Designing a minibinder against ribosomal protein eS6

The target is small ribosomal subunit protein eS6 from Natrialbaceae.

Target sequence: MASFTVVVGDPDSGSSYQLEAEEQDANRFIGKSIGEEVDGGAVGLDGYTLEITGGSDNAGRPLNPGVAGANLQEVLMKERQTGYKPSRDGERRRITVRGSEVSDAVAQINAAVVEHGSTGIDELLGEGDAEDAEDDE

Starting binder sequence: GDEAERRYRAIFEWALSQVPPETREKAERYFDERFRLMFPELFKSGNLEYFYVFQDQVRNNIQIFLRRQ

This is the structural model for those sequences.
């Protein structure tokens, strides 16, 4: 059965979380592709909705949204306008990537929160102070 | 190494320049933590070819961040 590290980013708060999905919870990701939604309950975020934004396979090859299916493919990547600039304009590289569909070859899934639940993420994960306030006094 | 860190920092600073000034404190937190978690092999192995893929994912994450602001 599959097991994934799921890196969840919350663009509303600016926080990111490294979570895990195993066994039955991991199966909720299998067959879905970059751009598709998954119930946050799969990583302990009940009430949240997540969007798959990327990932990497067991050998560290990234998933690519432009490649259908779950198989490896070599793609031509070119320079993008960022702060990094290769030595030549228009330089392209052939890079082995994995298809956008999650399979058991995937080790890490990157996701972003697209719908928040009623309980904060820190509280759901047991890291917030609310648990102490209810219990001790 | 040194070259991977220089490329990461340049892309990170560029990403911050792409968001409205009022969102930059939040963006700095979101981008720094998230980018380092997204490509552990990129930063551990020193395989600089994956910076081409990292650049694409940086652009996608900027768009996701902006949609929620």
């Amino acid at each position: 059965m599959a097991s994934f590290t799921v890196v969840v980013g919350d663009p509303d708060s600016g926080s990111s979380y490294q979570l895990e999905a195993e066994e039955q919870d991991a199966n909720r990701f299998i067959g879905k592709s970059i751009g598709e939604e998954v119930d946050g309950g799969a990583v302990g975020l009940d009430g949240y909705t997540l969007e798959i934004t990327g990932g990497s396979d067991n050998a560290g090859r990234p998933l690519n949204p432009g490649v259908a299916g779950a198989n490896l493919q070599e793609v031509l990547m070119k320079e993008r306008q960022t702060g990094y600039k290769p030595s030549r304009d228009g330089e392209r590289r052939r890079i082995t990537v994995r298809g956008s569909e999650v399979s058991d070859a995937v080790a890490q899934i990157n996701a972003a929160v697209v719908e928040h639940g009623s309980t904060g993420i820190d509280e759901l994960l047991g890291e917030g102070d609310a648990e102490d306030a209810e219990d001790d006094e | 190494g040194d070259e991977a860190e220089r490329r990461y920092r340049a892309i990170f600073e560029w990403a911050l320049s792409q968001v409205p000034p009022e969102t930059r404190e939040k963006a700095e937190r979101y981008f720094d933590e998230r980018f380092r978690l997204m490509f552990p092999e990129l930063f551990k192995s020193g395989n600089l070819e994956y910076f081409y893929v990292f650049q694409d994912q940086v652009r996608n994450n900027i768009q996701i961040f902006l949609r929620r602001q």

All structures here are predicted, and the binding outcomes are computed from them, not measured.

Problem: The starting binder is our template, the best design so far. With p.Lys26Ile, is its binding tightened or loosened?

Solution: Seemingly neither, by prediction, so the template stands. In binder helix 2, Lys26 hydrogen-bonds to the backbone of target Asp12 and lies against Ser13 and Gly14. Isoleucine only grazes this stretch, though new hydrogen bonds elsewhere may compensate.

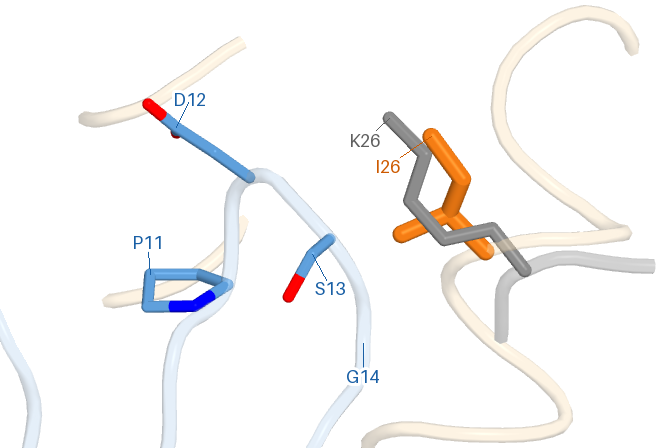
The p.Lys26Ile substitution, old side chain gray and new orange, with target Pro11 to Gly14 in blue. Dashes in these pictures mark polar contacts in a single prediction; a bond that most other predictions lack is treated as absent in the text.

Problem: If the template acquires p.Met38Tyr, which way does binding move?

Solution: Probably nowhere; the prediction stays flat and methionine remains. Either side chain rests against target Asn110, and losing a backbone hydrogen bond to target Gln108 has no evident cost.

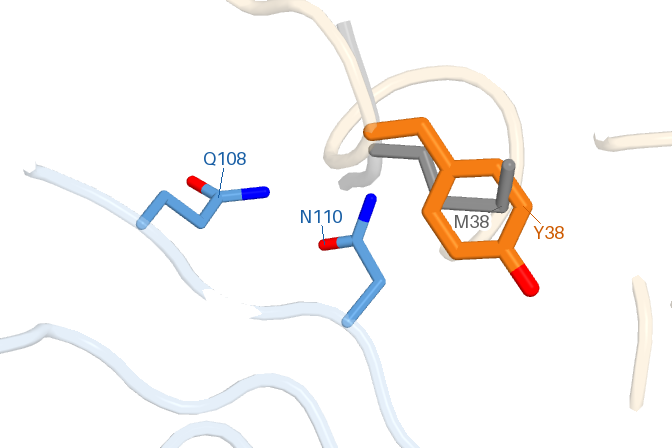
The p.Met38Tyr substitution beside target Gln108 and Asn110.

Problem: Are p.Arg7Ala and p.Glu49Thr together good or bad for binding?

Solution: Neither, as modelled, and both are dropped. Alanine still touches target Tyr84 but loses arginine's hydrogen bond to it, while binder Glu3 gains one. Binder position 49 only brushes the target either way.

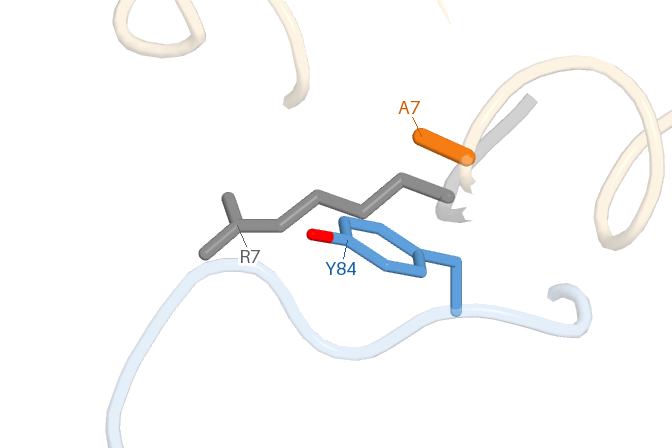
The p.Arg7Ala substitution beside target Tyr84.

Problem: Could p.Ala10Gln give the binder a tighter hold?

Solution: No, the predicted hold stays similar, and the template is unchanged. From helix 1, alanine skims target Gly83 and Tyr84, and the longer glutamine finds no firm partner either.

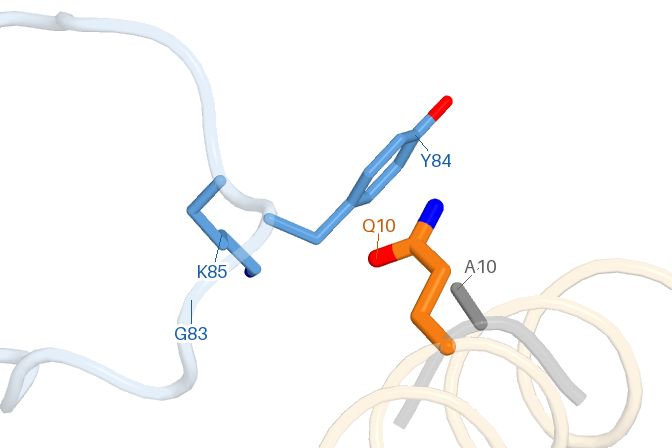
The p.Ala10Gln substitution near target Gly83, Tyr84 and Lys85.

Problem: How would you characterise the outcome of p.Arg29Thr?

Solution: Predicted binding is essentially unchanged, so arginine stays. Its hydrogen bond to the backbone of target Ser13 disappears with threonine, which scarcely reaches target Gly14. Bonds gained elsewhere may offset this.

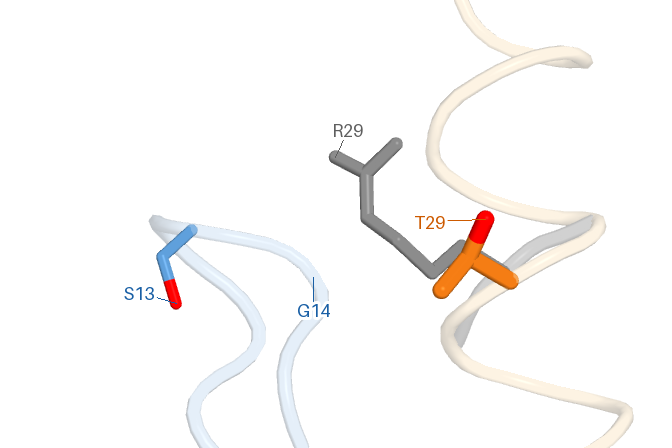
The p.Arg29Thr substitution near target Ser13 and Gly14.

Problem: Does p.Arg34Asn tighten or loosen binding?

Solution: It tightens it, by the look of the prediction, and joins the template. From helix 2, arginine touches target Gly9 and hydrogen-bonds to Thr53 and the Ala111 backbone; asparagine bonds to target Ser16 instead. The shorter side chain may let the binder settle differently, since helix 3 trades several contacts for new ones with target Asn64, Pro65 and Gln81.

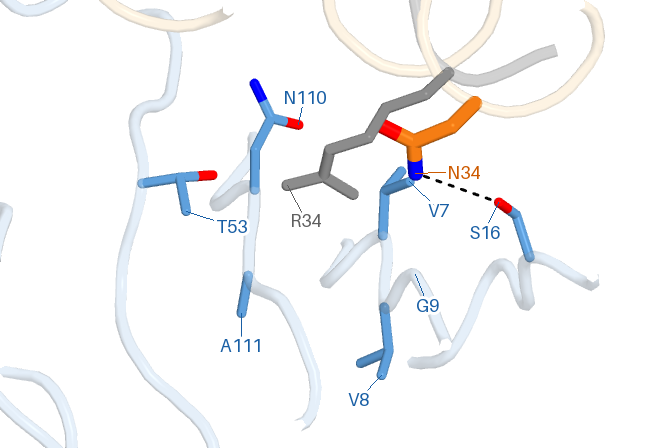
The p.Arg34Asn substitution among target Gly9, Ser16, Thr53 and Ala111.

Problem: Suppose the template acquires p.Glu41Ala and p.Val53Ile. Where does binding go?

Solution: Upward, the model suggests, and both are carried forward. In helix 3, isoleucine keeps valine's contacts with target Pro62 and Asn64 and adds Ile95 and Val97, plausibly filling a hydrophobic patch better. Binder position 41 shifts its contact from target Gly60 to Gln108. This step cannot separate their contributions.

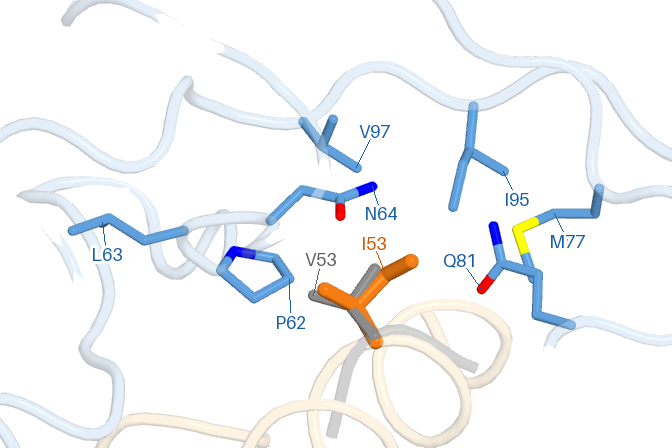
The p.Val53Ile substitution among target Pro62, Asn64, Ile95 and Val97.

Problem: Good or bad for binding: p.Gln57Glu?

Solution: Bad, by prediction, so glutamine stays. It lies against target Gly54 and Pro65 and hydrogen-bonds to Asn110 and the Gly55 and Leu63 backbones. Glutamate keeps only the Asn110 bond, probably because its charged carboxylate cannot donate hydrogen bonds to backbone carbonyls.

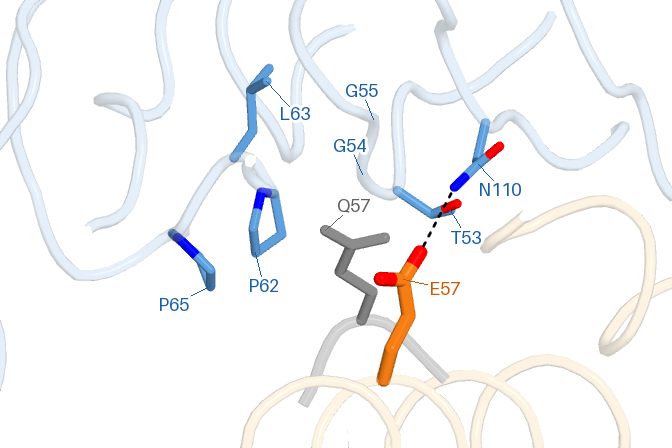
The p.Gln57Glu substitution among target Gly55, Leu63, Pro65 and Asn110.

Problem: Might p.Arg59Leu strengthen the binder's grip?

Solution: No, the modelled grip is looser, and arginine is retained. Neither residue contacts the target consistently from this helix 3 position. Binder Gln57 loses touch with target Pro65, but the contacts offer no direct explanation.

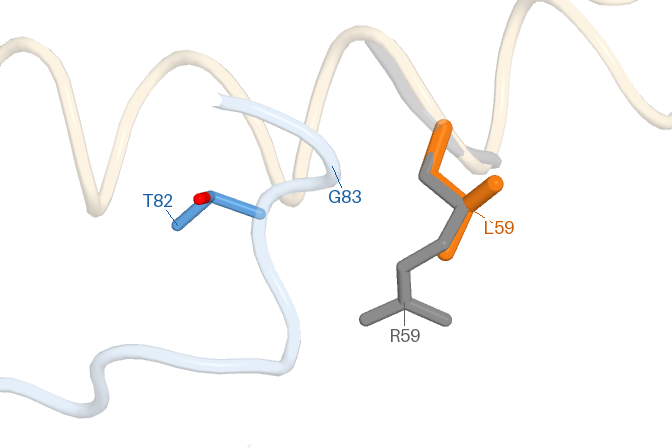
The p.Arg59Leu substitution with target Thr82 and Gly83.

Problem: What is the binding outcome of p.Tyr30Phe?

Solution: Predicted binding is impaired, so tyrosine remains. Both rings cover target Gly9, Asp10, Pro11 and Gly14, and the backbone hydrogen bond to Gly14 survives. The hydroxyl seems to matter, though the contacts do not show why.

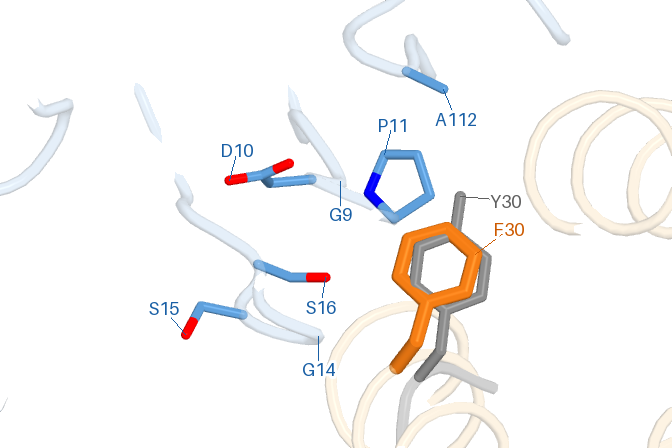
The p.Tyr30Phe substitution beside target Gly9, Asp10, Pro11 and Gly14.

Problem: With p.Glu33Leu and p.Gln57Asn, is binding tightened or loosened?

Solution: Loosened, judging by the model, and the pair is set aside. Leucine replaces glutamate's hydrogen bond to the target Ser16 backbone with packing against Ser16 and Tyr17. Asparagine, one carbon shorter than glutamine, loses the whole network around binder position 57, and the binder shifts on the target. This step alone cannot assign blame.

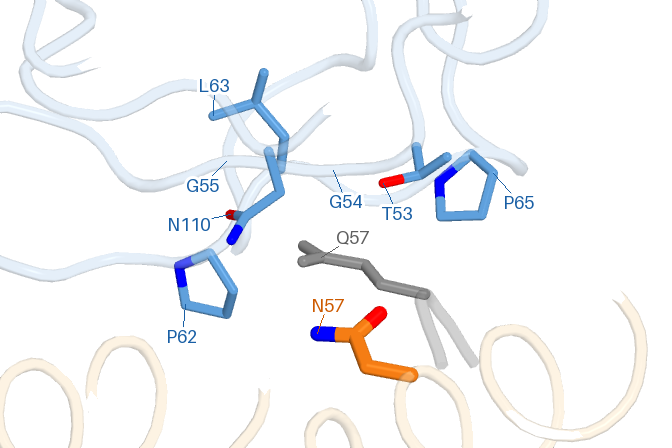
The p.Gln57Asn substitution among target Gly55, Leu63, Pro65 and Asn110.

Problem: If the template takes p.Glu33Leu alone, which way does binding move?

Solution: Sharply upward in the prediction, making this the new template. Leucine gives up the hydrogen bond but spreads across target strand residues Val7, Ser16, Tyr17 and Gln18, a surface that apparently prefers nonpolar cover. Binder Asn34 and Leu37 surrender some contacts there. By inference, p.Gln57Asn accounts for the previous step's loss.

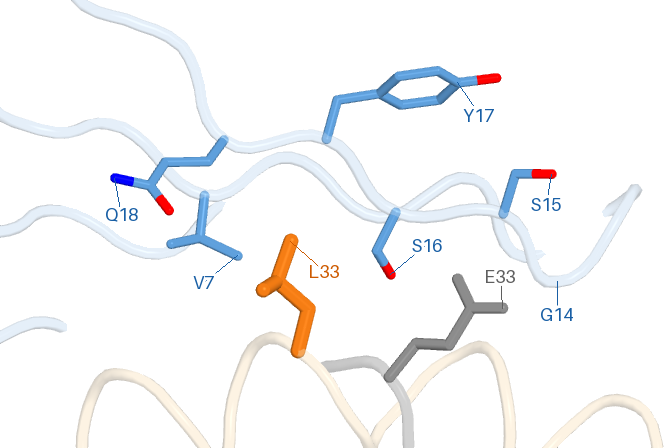
The p.Glu33Leu substitution beside target Val7, Ser16, Tyr17 and Gln18.

Problem: Is p.Leu37Glu good or bad for binding?

Solution: Very bad, as computed, so leucine stays. One turn beyond binder Leu33, it rests on target Val7 and Gln18. Glutamate loses Gln18 and puts a charge beside hydrophobic Val7, a likely cost that its new backbone hydrogen bond to target Gln108 does not repay.

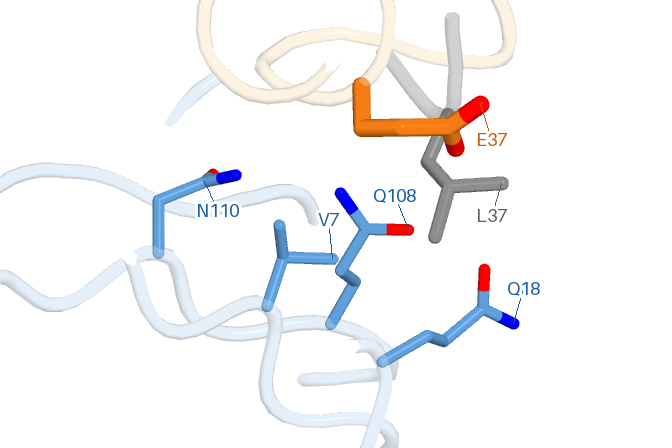
The p.Leu37Glu substitution near target Val7, Gln18, Gln108 and Asn110.

Problem: Could p.Leu37Glu combined with p.Phe51Leu give a tighter hold?

Solution: No, a looser hold is predicted, and neither is kept. Glutamate again retains target Val7 and loses Gln18. The drop is smaller than before, which the contacts do not explain, as neither residue at binder position 51 steadily touches the target.

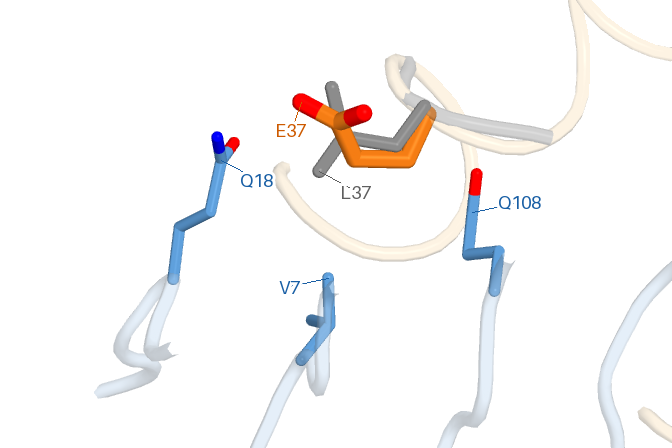
The p.Leu37Glu substitution near target Val7, Gln18 and Gln108.

Problem: How would you describe binding after p.Gln55His and p.Gln57Asn?

Solution: Greatly impaired in the model, so the template stands. Asparagine loses glutamine's bonds to the target Gly55 and Leu63 backbones, presumably for lack of reach. Binder position 55 goes from grazing target Thr82 and Gly83 to grazing Tyr84. Either substitution could contribute.

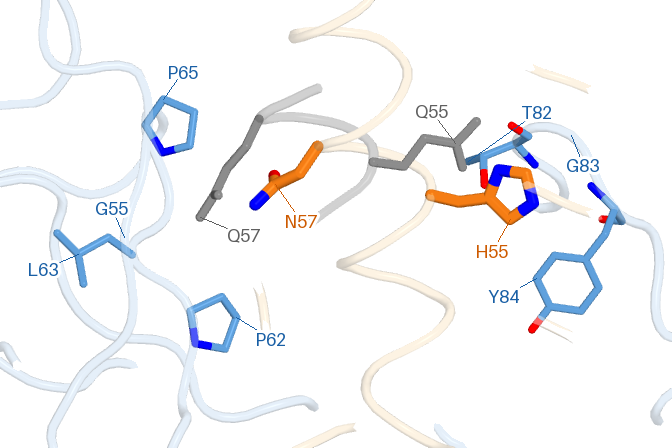
The p.Gln55His and p.Gln57Asn substitutions with target Gly55, Leu63, Thr82 and Tyr84.

Problem: Does binding tighten or loosen with p.Arg68Gly?

Solution: It loosens greatly, by prediction, and arginine remains. At the end of helix 3, arginine lies against target Pro11, forms a salt bridge with Asp12, and hydrogen-bonds to His116 and the Val114 backbone. Glycine has no side chain to do this work and may also fray the helix.

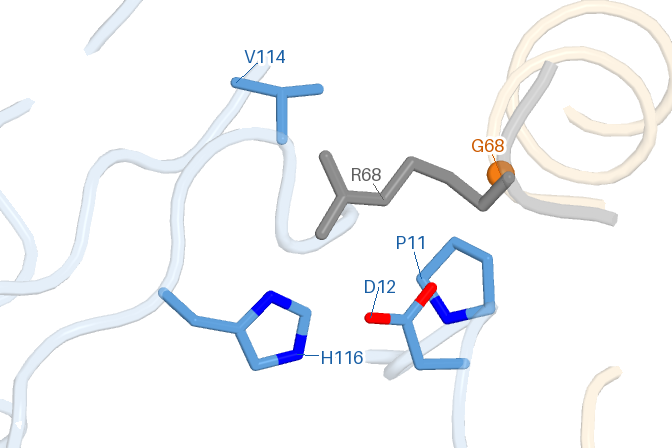
The p.Arg68Gly substitution among target Pro11, Asp12, Val114 and His116.

Problem: Were the template to acquire p.Gln57Ser, where would binding go?

Solution: Steeply downward, the model suggests, so glutamine is retained. Serine is polar but seems too short to span the target Gly55 and Leu63 backbones, and makes no lasting contact. Binder Leu33 also loses target Tyr17 and Gln18.

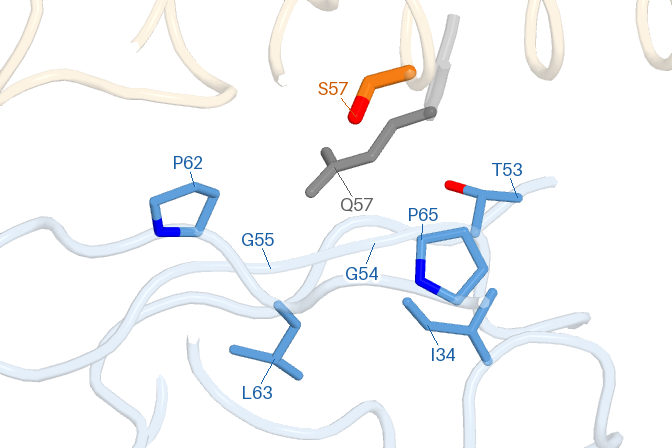
The p.Gln57Ser substitution among target Gly54, Gly55, Leu63 and Pro65.

Problem: Good or bad for binding: p.Gln55His alone?

Solution: Very bad, by prediction, and it is dropped. Glutamine only brushes target Thr82 and Gly83, and histidine has no steady partner, so local contacts explain little. The effect may be indirect: binder Met38 loses target Gly55 and Ser56, and binder Leu42 loses target Pro62.

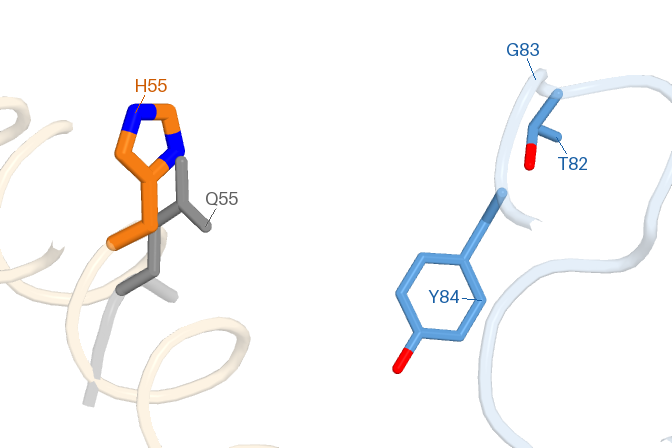
The p.Gln55His substitution near target Thr82, Gly83 and Tyr84.

The best design carries p.Glu33Leu, p.Arg34Asn, p.Glu41Ala and p.Val53Ile, and is predicted to bind far better than the start, with a confidently modelled interface.

Final binder sequence: GDEAERRYRAIFEWALSQVPPETREKAERYFDLNFRLMFPALFKSGNLEYFYIFQDQVRNNIQIFLRRQ

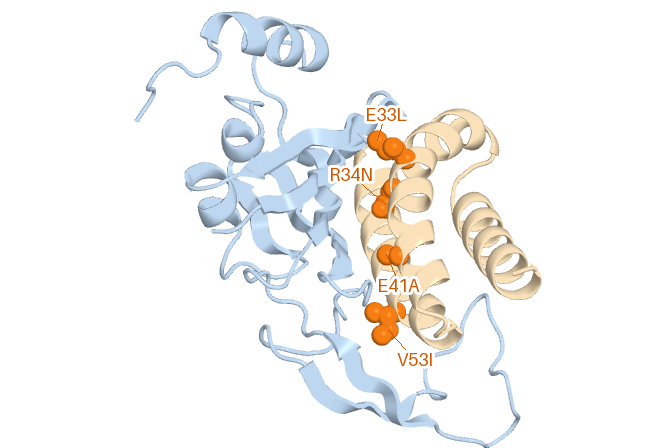
The final complex, target pale blue and binder pale orange, with side chains that differ from the start as orange spheres.

On binder helix 2, the predictions favor leucines at 33 and 37 over the target strands around Val7 and Gln18, tyrosine at 30, and asparagine over arginine at 34. On helix 3, they favor glutamine at 57 to bridge the target Gly55 and Leu63 backbones, and arginine at 68 to pair with target Asp12. Binder Ile53, against target Pro62 and Val97, is favored together with binder Ala41.

In the binder, the predictions argue against glutamate at 37 or 57, shorter side chains at 57, and glycine at 68. They also disfavor phenylalanine at 30, histidine at 55 and leucine at 59, so a substitution that disturbs few direct contacts is not necessarily safe.